# Reading a nanobody interface on a DUF2653 family protein

A tyrosine projects from a helix of the target, a DUF2653 family protein, and side chains of the starting nanobody gather around it. Nearby strands and loops complete the site. Every structure and binding effect described here is a computational prediction, with no experimental measurement behind it.

Target sequence: MEKLIIPEQDIINALCVLVSRKERVEPEDVEVELLYDDVNGYHAEAFTNGSKQNLQTYHLIEALRSWLKDYLNIDPFAAGIQLQIDDEQGMVAVIH

Starting nanobody: ELQLVESGGGLVQAGGSLTVSCAASGRTLSNFISGWSRQAPGKERELVAVIEIDGNTDYADTVKGRFTISRDNAKNTLYLQMNSLKPEDTAMYYCAAIESTGNAEDYWGQGTQVTVSG

Numbering runs sequentially along each chain and follows no antibody scheme. The tyrosine is target Tyr58, surrounded by binder Ile33, Leu47, Val50, Asp58 and Ile98. The binder's CDR3 loop also reaches target Tyr36, Tyr42, Arg65 and the strand around Gln82, while its framework residues Arg45 and Trp108 rest against target Phe77. Each mutant is built on the baseline, the best design so far, and every mutation is in the binder.

## 1. Asp58→Asn/Ala104→Asp

In the Asp58→Asn/Ala104→Asp mutant, predicted recognition of the target is far poorer than in the baseline. Binder Asp58, in CDR2, normally hydrogen-bonds to target Tyr58, while Ala104, in CDR3, lies against target Tyr42 and pairs its backbone with Leu83. The mutant has no reliable pose. A charge beside the Tyr42 ring may be costly, but either mutation could be responsible.

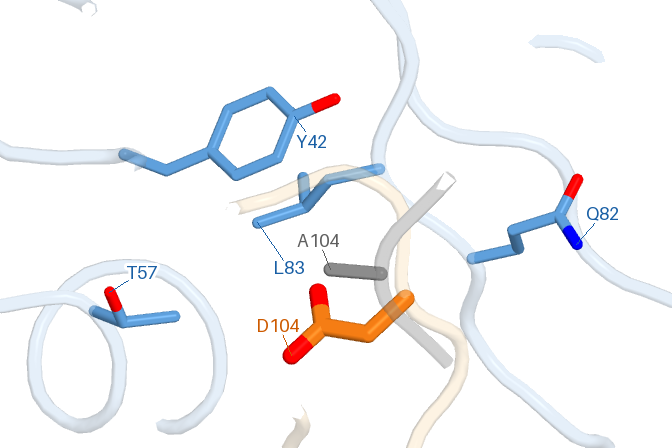
Ala104→Asp is laid onto the baseline pose, with the old side chain gray, the new one orange, and target Tyr42, Thr57, Gln82 and Leu83 blue. Each close-up shows one of several predicted models, with close polar atoms joined by dashes; the text counts only contacts that most of the models share.

## 2. Ile98→Phe/Gly102→Trp

Modelled engagement of the target wanes sharply with Ile98→Phe/Gly102→Trp. In the baseline's CDR3, Ile98 sits against target Tyr58 and Ile61, and the Gly102 backbone hydrogen-bonds to target Tyr36 and Tyr42. The added rings may overfill this space, since no convincing complex emerges.

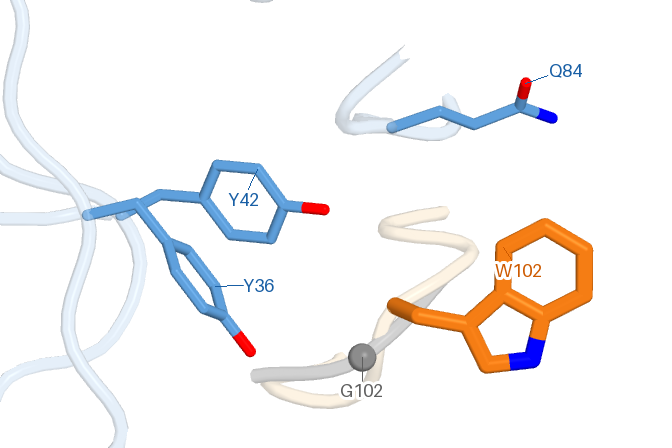
Gly102→Trp is overlaid on the baseline pose beside target Tyr36, Tyr42 and Gln84.

## 3. Ser100→Asn/Ala104→Tyr

Let's talk about Ser100→Asn/Ala104→Tyr, which hurts predicted binding. Both original residues fasten CDR3 through backbone hydrogen bonds, Ser100 to target Tyr42 and Ala104 to target Leu83. The mutant cannot be placed with confidence, and changing both together leaves the cause open.

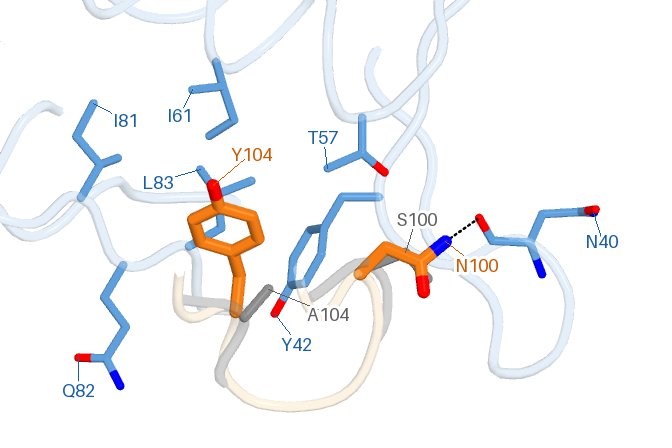
Ser100→Asn/Ala104→Tyr appears among target residues including Tyr42, Thr57 and Leu83.

## 4. Glu52→Leu

For Glu52→Leu, we'd expect stronger binding than the baseline's. The CDR2 glutamate only grazes target Gln56 and Tyr58, whereas leucine settles against Tyr58. A nonpolar side chain probably suits that ring better than a carboxylate, which is costly to withdraw from water. This mutant becomes the baseline.

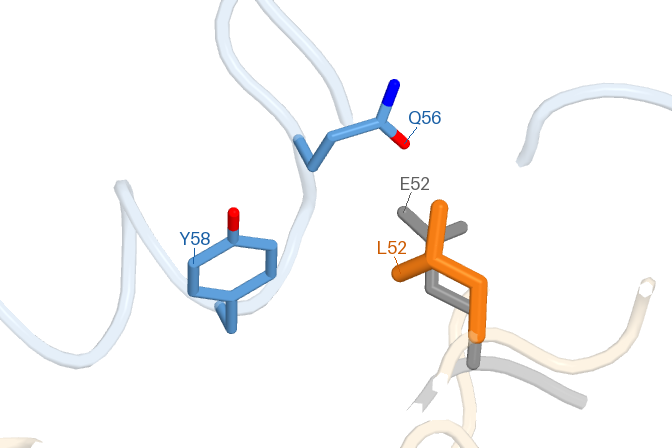
Glu52→Leu is shown with target Gln56 and Tyr58.

## 5. Val50→Thr/Asn103→Gly

With Val50→Thr/Asn103→Gly, computed recognition is much poorer than the baseline's. Val50 in CDR2 ordinarily touches target Tyr58, and Asn103 in CDR3 touches target Gln82, but now the pose is uncertain. Threonine brings a hydroxyl into a nonpolar contact, and glycine makes a loop more flexible. Either could matter.

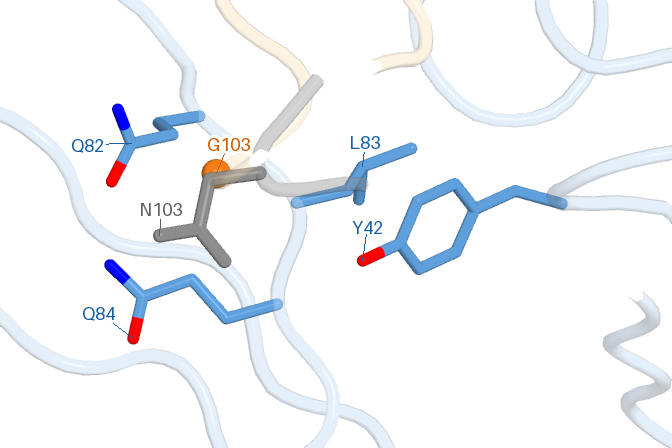
Asn103→Gly is superimposed on the baseline pose near target Tyr42, Gln82, Leu83 and Gln84.

## 6. Asp106→Asn

Predicted engagement falls steeply with Asp106→Asn. This CDR3 aspartate forms a salt bridge with target Arg65. Asparagine has nearly the same shape but no charge, and the mutant finds no dependable pose, suggesting that the charge itself matters.

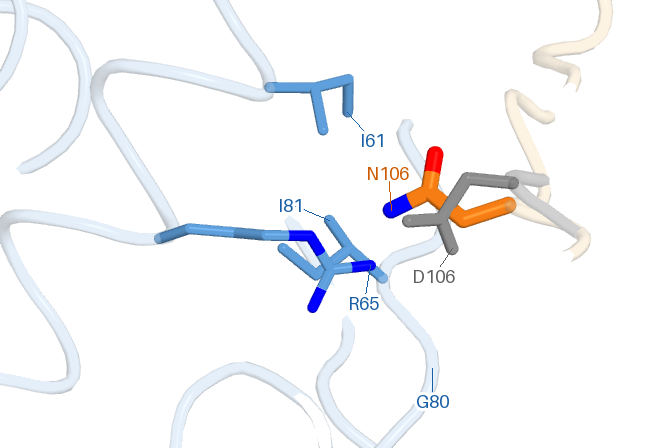
Asp106→Asn is laid onto the baseline pose with target Ile61, Arg65, Gly80 and Ile81.

## 7. Ser100→Phe

Consider Ser100→Phe, which badly hurts modelled binding. Serine pairs its backbone with target Tyr42, whereas the mutant has no well-defined placement. Phenylalanine offers the same backbone groups, so the likelier trouble is fitting its ring where the chains run close together.

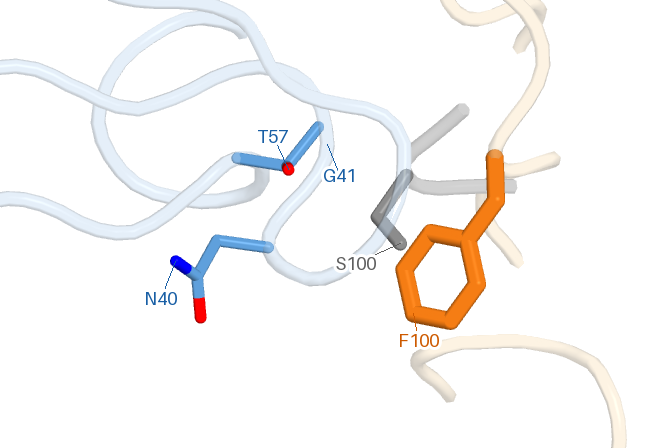
Ser100→Phe is overlaid on the baseline pose near target Asn40, Gly41 and Thr57.

## 8. Thr101→Leu/Ala104→Phe

For Thr101→Leu/Ala104→Phe, we'd expect far weaker binding than the baseline's. Before the change, CDR3 rests Thr101 on target Gly41 and Ala104 on target Tyr42. Afterward, no trustworthy pose remains. Ala104 again features in a losing pair, which hints at limited room without isolating its role.

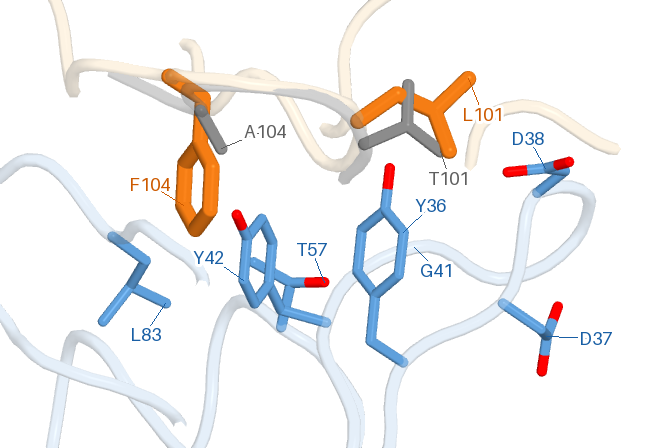
Thr101→Leu/Ala104→Phe appears with target residues including Tyr36, Gly41, Tyr42 and Leu83.

## 9. Asp106→Ser

In the Asp106→Ser mutant, predicted recognition is far below the baseline's. Serine is short and neutral, so it cannot reproduce the salt bridge to target Arg65, and the complex is poorly defined. As with asparagine, polarity alone seems insufficient.

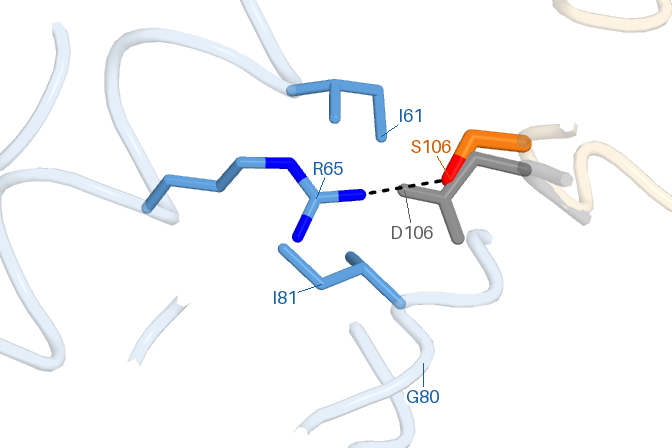
Asp106→Ser is shown beside target Ile61, Arg65, Gly80 and Ile81.

## 10. Asn103→Pro

Computed engagement persists about unchanged with Asn103→Pro. Proline leans on target Gln82 as asparagine does, although binder Glu105 loses its own packing there. The loop apparently tolerates a rigid residue, but without a clear gain the baseline keeps Asn103.

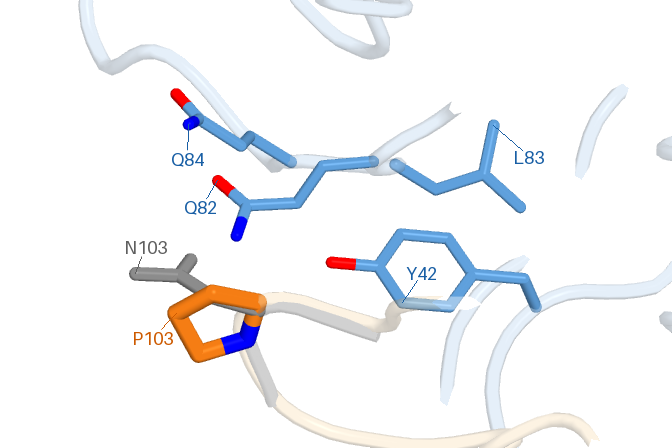
Asn103→Pro is drawn with target Tyr42, Gln82, Leu83 and Gln84.

## 11. Ser100→Asn

Let's take Ser100→Asn alone: it helps predicted binding. Asparagine retains the backbone bond to target Tyr42 and adds contact with Gly41 and Thr57, while binder Leu52 now reaches target Gln56. A modestly larger polar side chain seems to fit where phenylalanine does not. This casts suspicion on Ala104→Tyr in mutant 3, although that mutant also lacks Leu52. Asn100 joins Leu52 in the baseline.

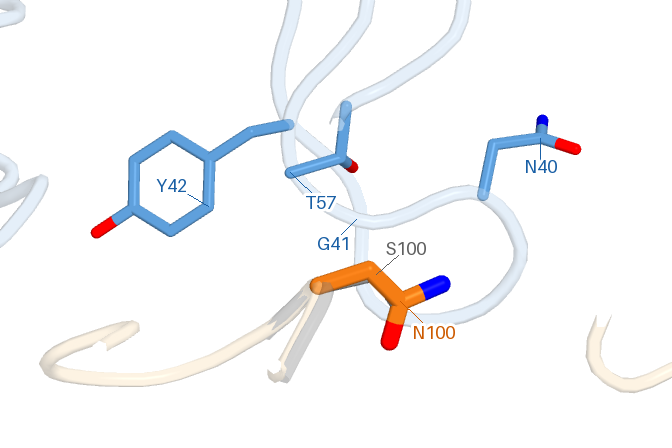
Ser100→Asn appears beside target Asn40, Gly41, Tyr42 and Thr57.

## 12. Ile98→Leu/Asp106→Glu

For Ile98→Leu/Asp106→Glu, we'd expect far stronger binding than the baseline's. Leu98 keeps the contacts with target Tyr58 and Ile61 and adds Thr57, while Glu106 preserves the salt bridge to target Arg65. Leucine's different branching may fit the helix better, and glutamate's extra reach may ease the bridge's geometry. Their contributions cannot be separated, and both enter the baseline.

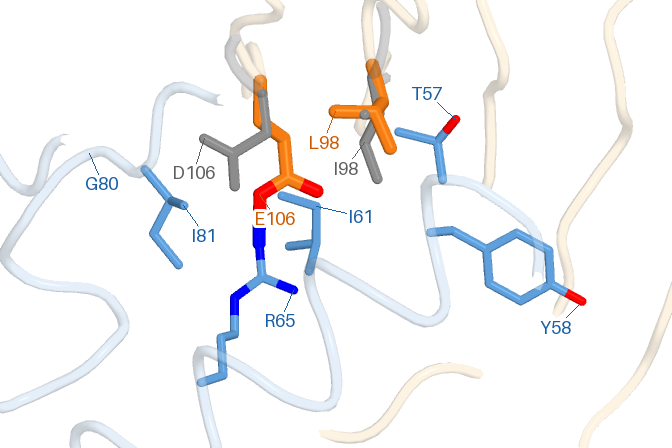
Ile98→Leu/Asp106→Glu is shown with target residues including Thr57, Tyr58, Ile61 and Arg65.

## 13. Gly102→Gln

In the Gly102→Gln mutant, modelled recognition is much poorer than in the baseline. Glutamine keeps the backbone bonds to target Tyr36 and Tyr42 and adds packing against Tyr36. However, binder Asn100 loses its bond to target Tyr42 and its contact with Thr57, and binder Asn103 slips off target Gln82. The local gain seems to come at the expense of the surrounding loop.

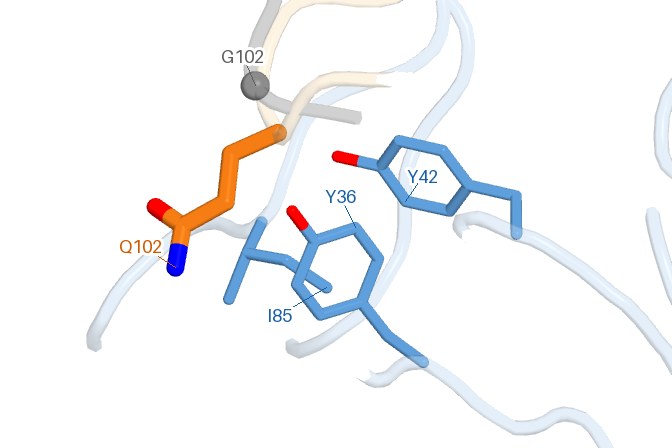
Gly102→Gln is drawn with target Tyr36, Tyr42 and Ile85.

## 14. Gly102→His

Predicted engagement drops sharply with Gly102→His. Histidine gives up glycine's hydrogen bonds and merely brushes target Tyr42 and Leu83. Binder Ala104 gains packing against Leu83, but binder Asn100 again loses its hold on target Tyr42 and Thr57. Together with the glutamine and tryptophan mutants, this suggests that the loop needs glycine's small size or backbone freedom.

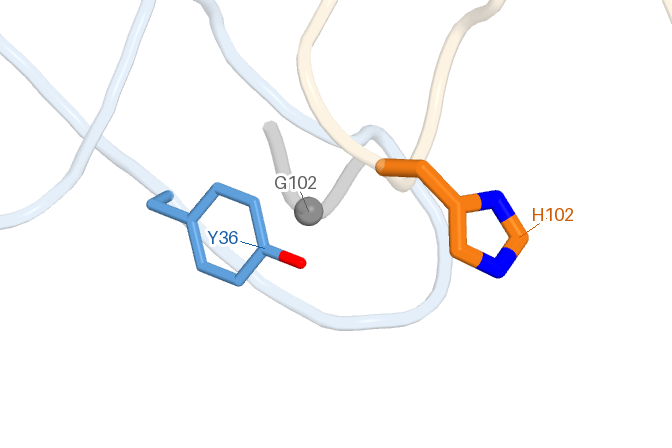
Gly102→His appears next to target Tyr36.

## 15. Glu99→Asp/Asn103→Thr

Now consider Glu99→Asp/Asn103→Thr, which hurts computed binding. In CDR3, Glu99 only skims target Thr57, and aspartate makes no lasting contact. Asn103 lies against target Gln82 and Gln84, whereas threonine scarcely reaches the strand. Binder Ala104 trades its backbone bond with target Leu83 for packing, and binder Glu105 loses its hydrogen bond to target His96. Threonine's branching may disturb the strand pairing, though Asp99 could contribute.

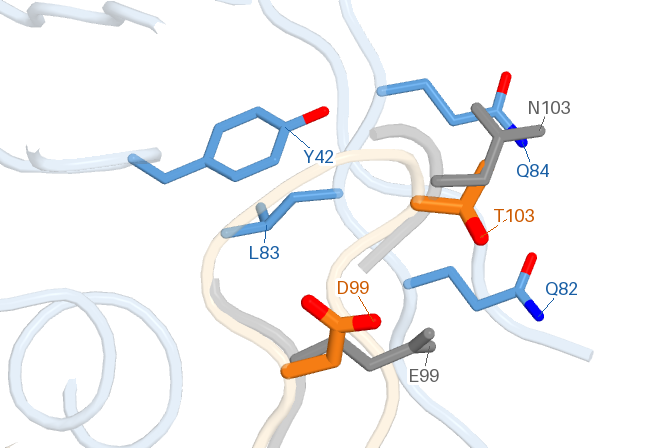
Glu99→Asp/Asn103→Thr is shown with target Tyr42, Gln82, Leu83 and Gln84.

## 16. Glu106→Gln

For Glu106→Gln, we'd expect far weaker binding than the baseline's. Glutamine matches glutamate's length but lacks the charge that pairs with target Arg65, and no credible pose results. At either side-chain length, an amide appears to be a poor substitute for the acid.

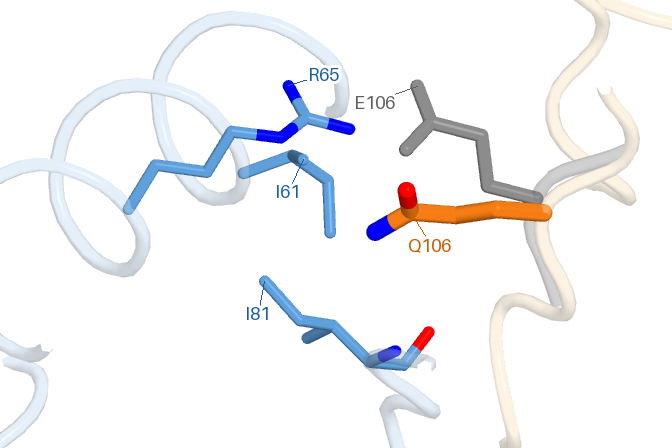
Glu106→Gln is laid onto the baseline pose beside target Ile61, Arg65 and Ile81.

## What this target wants from a binder

The best design carries Glu52→Leu/Ile98→Leu/Ser100→Asn/Asp106→Glu. Its interface is modelled with confidence, and its predicted binding is far better than the starting nanobody's.

Final nanobody: ELQLVESGGGLVQAGGSLTVSCAASGRTLSNFISGWSRQAPGKERELVAVILIDGNTDYADTVKGRFTISRDNAKNTLYLQMNSLKPEDTAMYYCAALENTGNAEEYWGQGTQVTVSG

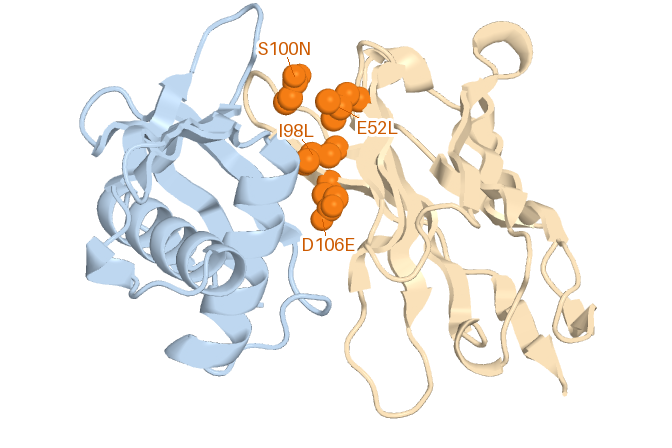
The whole final complex shows the target in pale blue, the binder in pale orange, and side chains that differ from the start as orange spheres.

The predictions favor a negative charge at binder position 106, facing target Arg65. Every neutral replacement tried there fares much worse. Around target Tyr58 they favor aliphatic side chains, with Leu52 joining Leu47, Val50 and Leu98, while binder Asp58 supplies a hydrogen bond. In the framework, Arg45 and Trp108 cover target Phe77 and Glu44 pairs with target Lys69, although no mutant tests these contacts.

Along CDR3, the predictions favor side chains that preserve the backbone bonds to target Tyr36, Tyr42 and Leu83: asparagine at 100, glycine at 102 and probably alanine at 104, which is only ever changed alongside another residue. Position 103 accepts asparagine or proline. The changes to avoid are removing the charge at 106, placing a large ring at 100, and adding bulk at 102 or, less certainly, at 104.